# Reading an antibody interface on a bacterial endonuclease

How can a binder hold a surface where exposed hydrophobic side chains sit among many lysines and arginines? This site on a bacterial endonuclease poses that problem, since covering nonpolar groups can also strip water from neighbouring charges. All structures and binding effects here are computed, and would need confirming by experiment.

Target: MYLYIVQSQKDFSFYIGTTERLMERLKEHNKGLSTFTRTKRPWILVYCEWYRSKTDCLKRERQLKKHKMGWRKIKERIKNSIMRG

Starting antibody Fv: VH: EVQLVQSGAEVKKPGESLKISCKGSGYIDPYTLIGWVRQMPGKGLEWMGIILPSKNRVRYSPSFQGQVTISADKSISTAYLQWSSLKASDTAMYYCARTHLIDDNDNFWGQGTLVTVSS VL: DIQMTQSPSSLSASVGDRVTITCRASQSVRFEFNWYQQKPGKAPKLLIYAADDLKSGVPSRFSGSGSGTDFTLTISSLQPEDFATYYCQQYLDAPYTFGQGTKVEVK

Predicted structure:
């Protein structure tokens, strides 16, 4: 199971999600099939983590959404991927 | 010390155009953002919009979309706020603010540009 | 758009008082949240970023707390230079809206 982070190419915003099907999920976001992400298309993948355990992946997603240090550390680590095509 | 130096105060008549500037000192990295904030006399802060100069990406508040143009010239570390036709209701203090996509502590404001529009 | 509502709009306080200002976002902004101080005739100054991190050079009597939708700025012992207007701002999603402000006045 993948935890993934996409960045809007229309503005500066990020979206954090989880999926079993990373490439298909990215196509869904860019086809406007999710109301939350539709207005900020296109989206590009800037980060992902793969977890063998679905439970571990969901815990990681909650950590990134609830604890500022986790997200801040990722942003610094991937800063060369942010705002690139 | 990071400094943002804004252009001087402006006294204008309705219908005139205006372009005010915000020049940063020192290095401006690719993640630096420049925002514009309006403060009408005696009123609060209103976020107008923001530019990422490295990618020339601009985001406007809906309240200001189509009312102003935000631009930048990264070669001289300068951002601009521009009106094609000023109104008396544009009378306000205008601040630029530097922020950063990665480092939230990177936050600095210009001294403000007072724009007065009257007949 | 994410609406930011401050409370109170104004308050009167004396030097040495503990002052508490609150801000509510209309939807979760996680930790992407700032507090600013503005004195008359001056540009706003960042006090707190990321909900509870103190900006470099800001006195430790200022502290922030909260996450999601409910945020608090606390001044533990008000000083003469702290009489000012305070603004919250979210920076999760544009437009990066401000609260309406809280004016802290001398009693």
């Amino acid at each position: 199971m993948y935890l993934y982070i996409v960045q809007s190419q229309k503005d500066f915003s990020f979206y954090i999600g989880t999926t079993e099907r990373l490439m298909e999920r990215l196509k869904e976001h860019n086809k406007g099939l999710s109301t939350f992400t539709r207005t900020k298309r296109p989206w590009i993948l800037v980060y992902c983590e793969w977890y063998r355990s679905k439970t571990d992946c969901l815990k990681r997603e909650r950590q990134l959404k609830k604890h500022k240090m986790g997200w801040r550390k990722i942003k610094e680590r991937i800063k060369n991927s942010i705002m690139r095509g | 010390e990071v400094q943002l130096v804004q252009s001087g105060a402006e006294v204008k008549k309705p219908g005139e155009s205006l372009k005010i500037s915000c020049k940063g000192s020192g290095y401006i990295d690719p993640y630096t953002l420049i925002g514009w904030v309006r403060q009408m006399p005696g009123k609060g802060l209103e976020w107008m919009g923001i530019i990422l100069p490295s990618k020339n990406r601009v985001r406007y508040s809906p309240s200001f979309q189509g009312q102003v143009t935000i631009s930048a010239d990264k070669s001289i570390s300068t951002a601009y706020l521009q009106w094609s036709s000023l109104k008396a209701s544009d009378t306000a203090m205008y601040y630029c603010a530097r922020t950063h996509l990665i480092d939230d502590n990177d936050n600095f404001w210009g001294q403000g540009t007072l724009v007065t529009v009257s007949s | 758009d994410i609406q930011m509502t401050q409370s109170p709009s104004s308050l009167s306080a004396s030097v040495g008082d503990r002052v508490t200002i609150t801000c509510r976002a209309s939807q979760s902004v996680r930790f992407e949240f700032n507090w600013y101080q503005q004195k008359p005739g001056k540009a706003p100054k960042l006090l707190i970023y990321a909900a509870d991190d103190l900006k470099s050079g800001v006195p430790s009597r200022f502290s922030g707390s909260g996450s999601g939708t409910d945020f608090t700025l606390t001044i533990s012992s008000l000083q003469p230079e702290d009489f000012a207007t305070y603004y919250c701002q979210q920076y999760l999603d544009a437009p990066y809206t401000f609260g309406q402000g809280t004016k802290v006045e001398v009693k």

Binder residues are marked HC (heavy chain) or LC (light chain), and unmarked residues are the target's. Numbering is sequential along each chain. Each trial is compared with the working design, the best so far, which changes only where stated.

## The heavy-chain loops around Phe12

What happens with proline in place of HC Ile51 (CDR-H2) and glutamine in place of HC Leu101 (CDR-H3)? Predicted affinity decreases sharply. HC Ile51 only grazed Phe12, while HC Leu101 lay against Phe12 and Met83. The variant has no reliable pose, so its contacts cannot explain the loss.

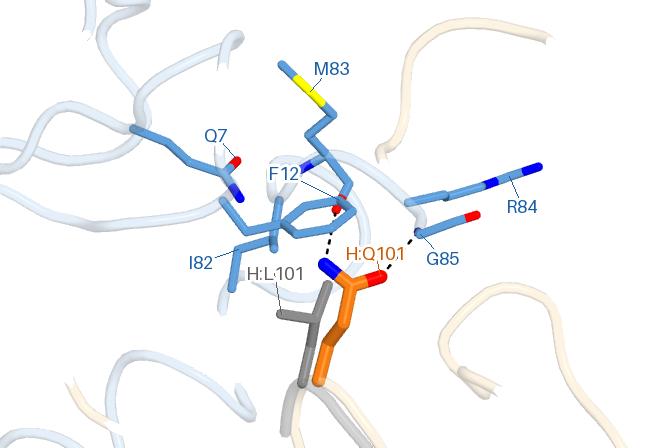
Glutamine in place of HC Leu101 near Phe12 and Met83, with the old side chain gray, the new one orange and target residues blue. Throughout, dashed lines are the polar contacts of just the one model drawn; some don't hold up in repeat predictions, and the text doesn't count them.

What about tryptophan in place of HC Tyr31 (CDR-H1) and tyrosine in place of HC Arg59 (CDR-H2)? The modelled interaction gets much stronger, and both enter the working design. Tryptophan keeps the packing and backbone hydrogen bond at Lys79, though not the bond to Asn80. HC Tyr59 gives up a salt bridge with Asp11 but rests against Lys10 and Asp11, plausibly relieving repulsion from Lys10.

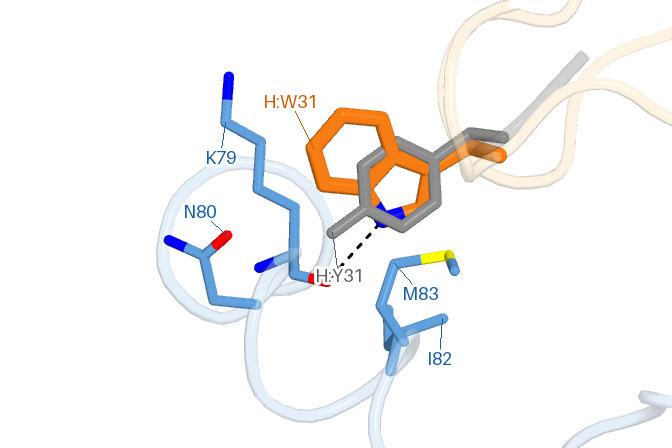
Tryptophan in place of HC Tyr31, with Lys79 and Asn80.

## The basic helix and its neighbours

How does methionine in place of HC Leu33 (CDR-H1) fare with serine in place of LC Asp53 (CDR-L2)? The pair is predicted to impair binding. Methionine largely loses leucine's contact with Phe12, and serine trades salt bridges with Lys68 and Arg72 for a hydrogen bond to Lys68.

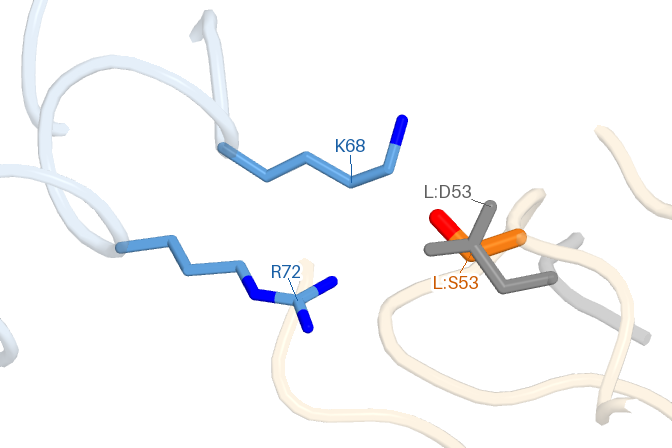
Serine in place of LC Asp53, with Lys68 and Arg72.

And serine in place of LC Asp53 with glutamate in place of LC Leu92 (CDR-L3)? Predicted affinity is about unchanged. Either residue at LC 92 only brushes Ser13. Serine again loses the salt bridges, but HC Asp104 and LC Glu32 now pair with Arg72, which may compensate.

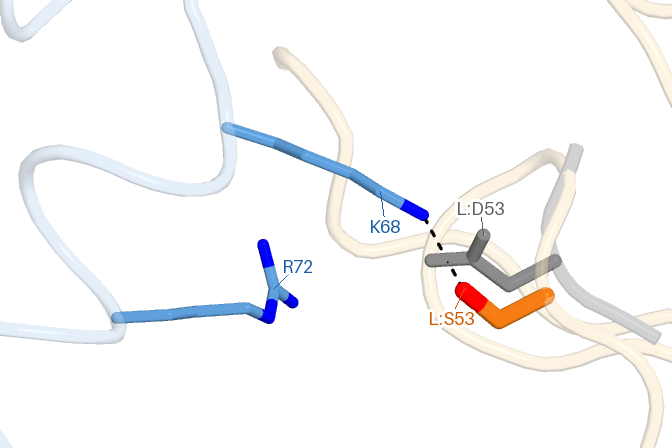
Serine in place of LC Asp53, beside Lys68 and Arg72.

What follows from glycine in place of HC Ile102 (CDR-H3) and aspartate in place of LC Glu32 (CDR-L1)? The modelled interaction gets far weaker. Both acids merely skim Trp71, whereas glycine gives up isoleucine's packing against Lys75, Glu76, Lys79 and Ile82. That vacated surface is the likelier cause.

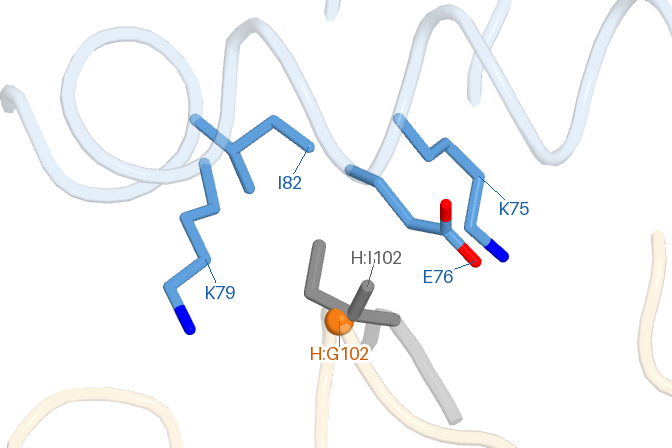
Glycine in place of HC Ile102, with Lys75, Glu76, Lys79 and Ile82.

What of lysine in place of LC Phe31 (CDR-L1) and asparagine in place of LC Asp52 (CDR-L2)? Predicted affinity decreases. The ring's packing on Lys66, Lys68 and Trp71 goes, as does the aspartate's salt bridge with Lys68. Adding positive charge while removing negative charge probably suits this basic patch poorly.

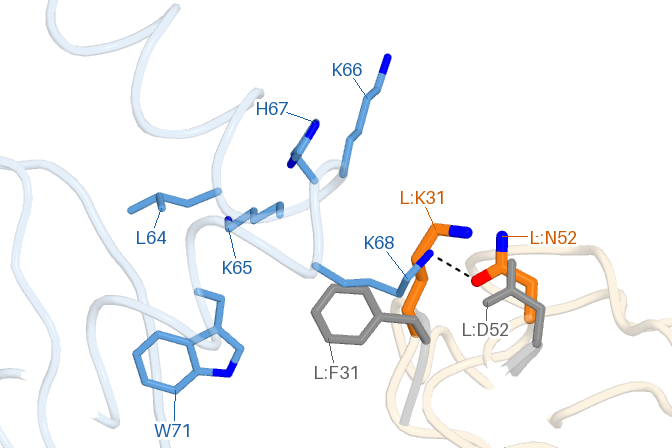
Lysine in place of LC Phe31 and asparagine in place of LC Asp52, with Lys66, Lys68 and Trp71.

## CDR-H3 and the surrounding loops

How do isoleucine in place of HC Pro30 (CDR-H1) and glutamine in place of HC Leu101 fare? Predicted binding holds about steady. Isoleucine loses a marginal contact with Met83. Glutamine keeps the backbone hydrogen bond to Lys75 and adds a bond to Gln7. Its tolerance here suggests that proline at HC 51 caused the first trial's loss, perhaps by distorting the backbone.

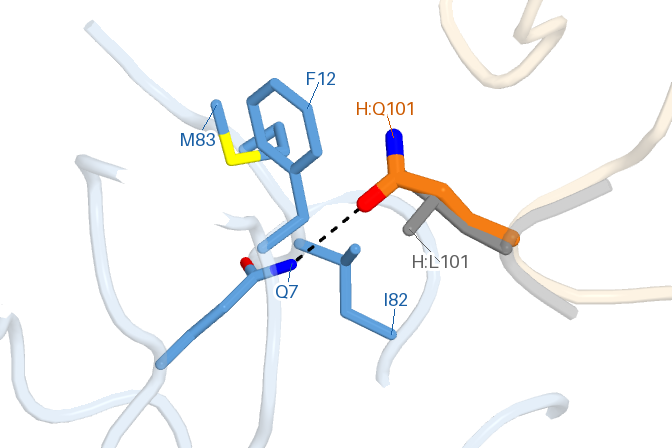
Glutamine in place of HC Leu101, with Gln7 and Phe12.

What happens with isoleucine in place of HC Leu33 and leucine in place of HC Ile102? The modelled interaction weakens. HC 33 slips away from Phe12, and HC 102 keeps Lys75 and Lys79 but loses Glu76 and Ile82. These residues are isomers, so shape presumably matters.

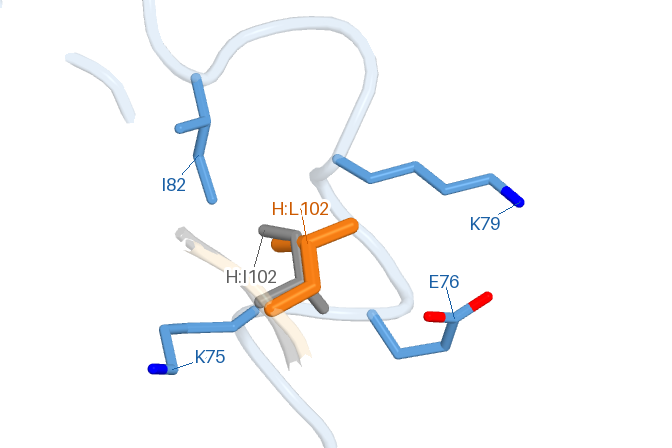
Leucine in place of HC Ile102, with Lys75, Glu76, Lys79 and Ile82.

What about tyrosine in place of HC Asp103 (CDR-H3) and arginine in place of LC Tyr96 (CDR-L3)? Together they are predicted to improve binding, and both join the working design. The aspartate had no lasting contact, whereas HC Tyr103 lies against Glu76, and HC Leu101 now meets Phe12 and Ile82. LC 96 loses its faint contact with Asp11. The added packing may explain the gain, though neither substitution is tested alone.

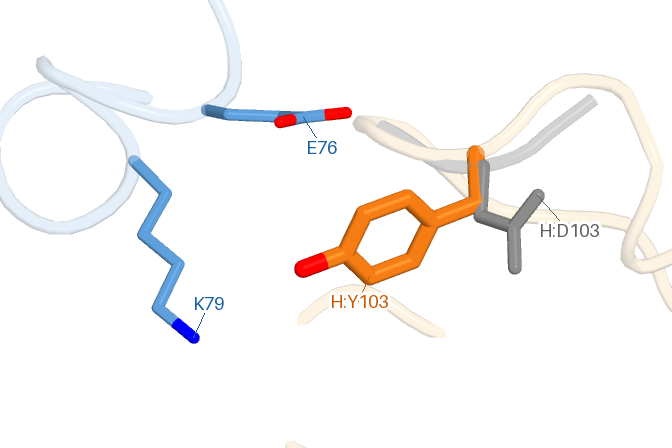
Tyrosine in place of HC Asp103, with Glu76 and Lys79.

What results from threonine in place of HC Leu33 and valine in place of HC Ile102? Predicted affinity stays much the same. Threonine leaves Phe12, so that contact appears dispensable here. Valine loses Ile82 but retains Lys75, Glu76 and Lys79, perhaps because it branches at the beta carbon as isoleucine does.

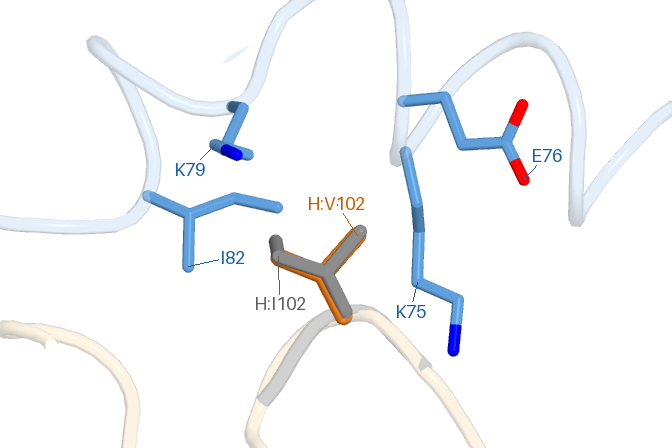
Valine in place of HC Ile102, with Lys75, Glu76, Lys79 and Ile82.

## The Lys10–Phe12 stretch and the helical face

How does glutamate in place of HC Leu52 (CDR-H2) fare with phenylalanine in place of HC Tyr59? The modelled interaction is essentially unchanged. Glutamate still lies against Phe12 and Met83, and phenylalanine against Lys10 and Asp11, suggesting that the tyrosine hydroxyl is unnecessary.

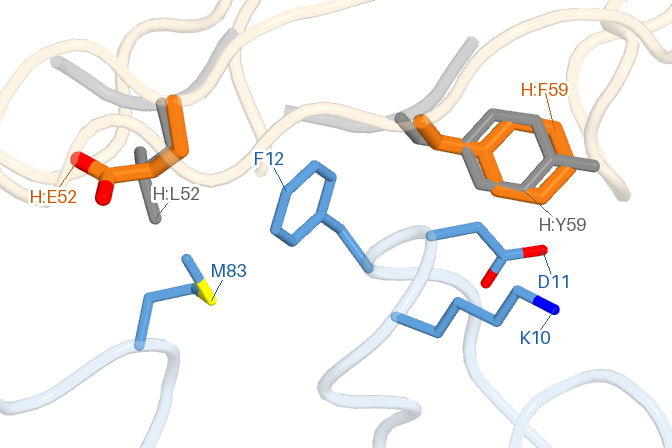
Phenylalanine in place of HC Tyr59 and glutamate in place of HC Leu52, with Lys10, Asp11, Phe12 and Met83.

And arginine in place of HC Leu52 with valine in place of HC Tyr59? Predicted affinity decreases. Arginine keeps Phe12 but loses Met83, while the shorter valine touches Asp11 and Phe12 without reaching Lys10. Either loss could contribute, as could the added positive charge.

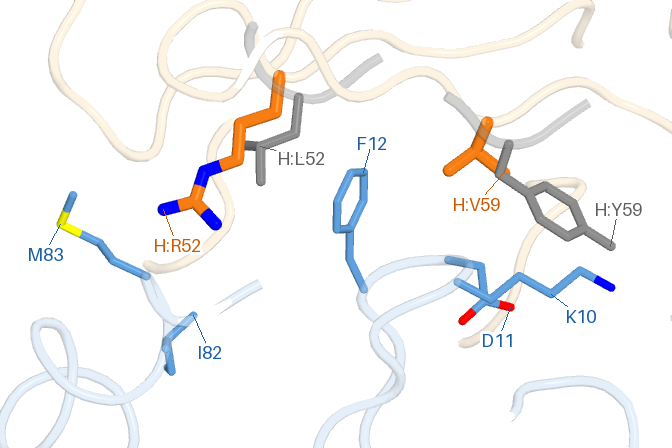
Valine in place of HC Tyr59 and arginine in place of HC Leu52, with Lys10, Asp11, Phe12 and Met83.

What follows from tyrosine in place of HC Trp31 and aspartate in place of HC Leu33? These are predicted to impair binding. Tyrosine holds Lys79 but exchanges Arg84 for Ile82. Aspartate leaves Phe12, as does HC Ile50. Since threonine was tolerated at HC 33, a charge beside this hydrophobic patch may be the problem, or the smaller ring at HC 31.

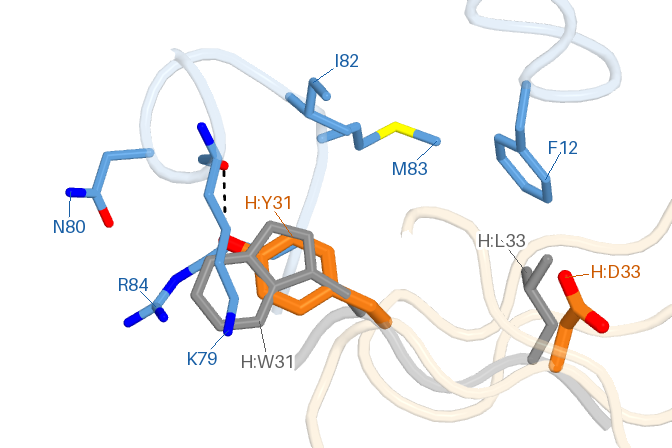
Tyrosine in place of HC Trp31 and aspartate in place of HC Leu33, with Phe12, Lys79, Ile82 and Arg84.

What of arginine in place of HC Tyr59 and tyrosine in place of LC Asp53? The modelled interaction gets much weaker. Arginine brings positive charge near Lys10 and touches Asp11 without a salt bridge. LC Tyr53 replaces the salt bridges to Lys68 and Arg72 with packing on Lys68 and Met69. Both changes plausibly worsen the charge match.

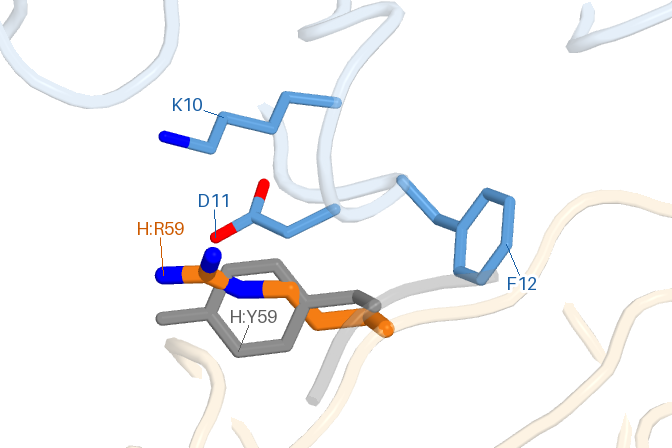
Arginine in place of HC Tyr59, with Lys10 and Asp11.

How do lysine in place of HC Ile102 and histidine in place of LC Asp93 (CDR-L3) fare? Predicted affinity decreases. Lysine keeps the backbone bond to Lys75 but stops packing on Lys75 and Glu76. Histidine gains contacts with Ser13 and Phe36 and removes a like charge near Asp11, but forfeits the Lys40 salt bridge. The losses apparently outweigh the gains.

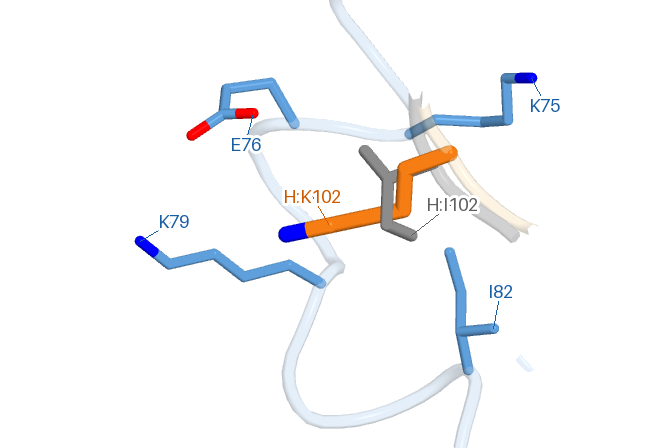
Lysine in place of HC Ile102, with Lys75, Glu76, Lys79 and Ile82.

What happens with tyrosine in place of HC Trp31 and arginine in place of HC Tyr59? Predicted affinity decreases steeply, mirroring the second trial. Tyrosine keeps Lys79 and trades Arg84 for Met83. Arginine still touches Lys10 and Asp11, but sets like charges side by side.

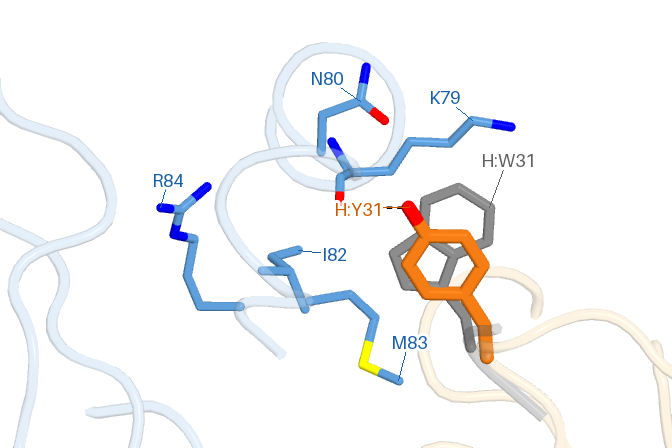
Tyrosine in place of HC Trp31, with Lys79, Met83 and Arg84.

What about leucine in place of HC Arg57 (CDR-H2) and histidine in place of HC Tyr103? Predicted binding hardly moves. Leucine covers Phe12 and Met83 as arginine did, suggesting that the charge is unnecessary. Histidine engages Glu76 through a hydrogen bond instead of packing.

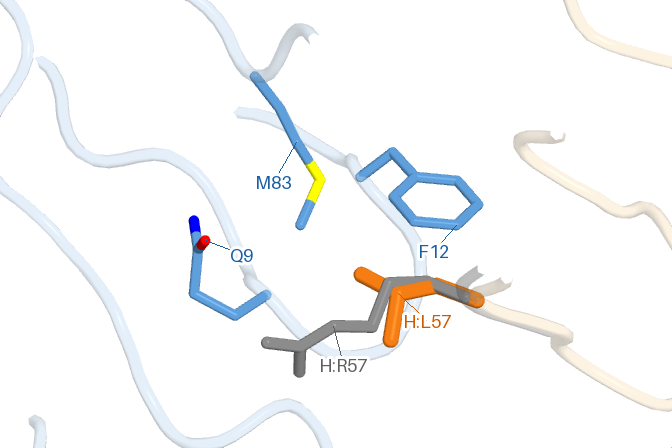
Leucine in place of HC Arg57, with Phe12 and Met83.

What results from aspartate in place of HC Pro30 and arginine in place of HC Tyr59? The modelled interaction gets far weaker. Aspartate loses proline's contact with Arg84, and arginine again crowds Lys10. Restoring HC Arg59 brings a large predicted loss with each partner substitution tried, which implicates that charge.

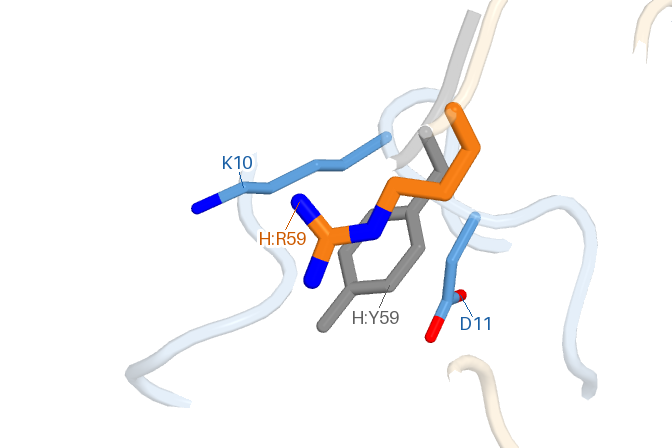
Arginine in place of HC Tyr59, beside Lys10 and Asp11.

## What the target wants

The best design carries HC Trp31, HC Tyr59, HC Tyr103 and LC Arg96. Its predicted affinity is far above the starting design's, with moderate confidence in the modelled interface.

Final design: VH: EVQLVQSGAEVKKPGESLKISCKGSGYIDPWTLIGWVRQMPGKGLEWMGIILPSKNRVYYSPSFQGQVTISADKSISTAYLQWSSLKASDTAMYYCARTHLIYDNDNFWGQGTLVTVSS VL: DIQMTQSPSSLSASVGDRVTITCRASQSVRFEFNWYQQKPGKAPKLLIYAADDLKSGVPSRFSGSGSGTDFTLTISSLQPEDFATYYCQQYLDAPRTFGQGTKVEVK

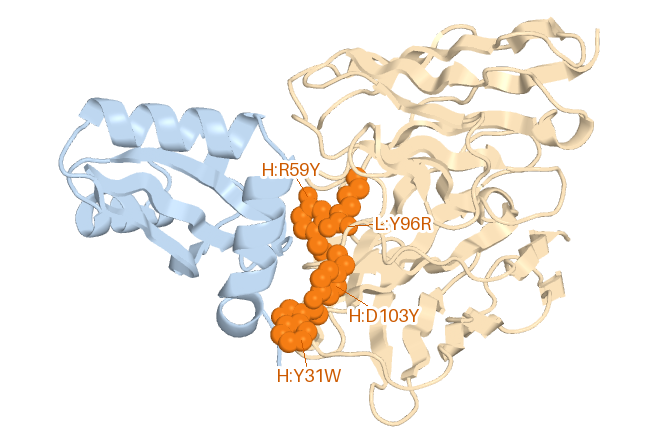
The final complex, with the target pale blue, the binder pale orange and the substituted side chains as orange spheres.

The predictions favor an uncharged aromatic ring at HC 59 over Lys10 and Asp11, and isoleucine or valine at HC 102 against Lys75, Glu76 and Lys79. Less certainly, they favor tryptophan at HC 31 against Lys79, and tyrosine or histidine at HC 103 beside Glu76. HC 33, 50, 52, 57 and 101 cover the patch around Phe12, with room for some polar replacements.

On the light chain, the predictions favor keeping LC Phe31 against the basic helix, with acidic partners for Lys68, Arg72 and Lys40. Above all, they argue against arginine at HC 59, glycine at HC 102 and probably proline at HC 51.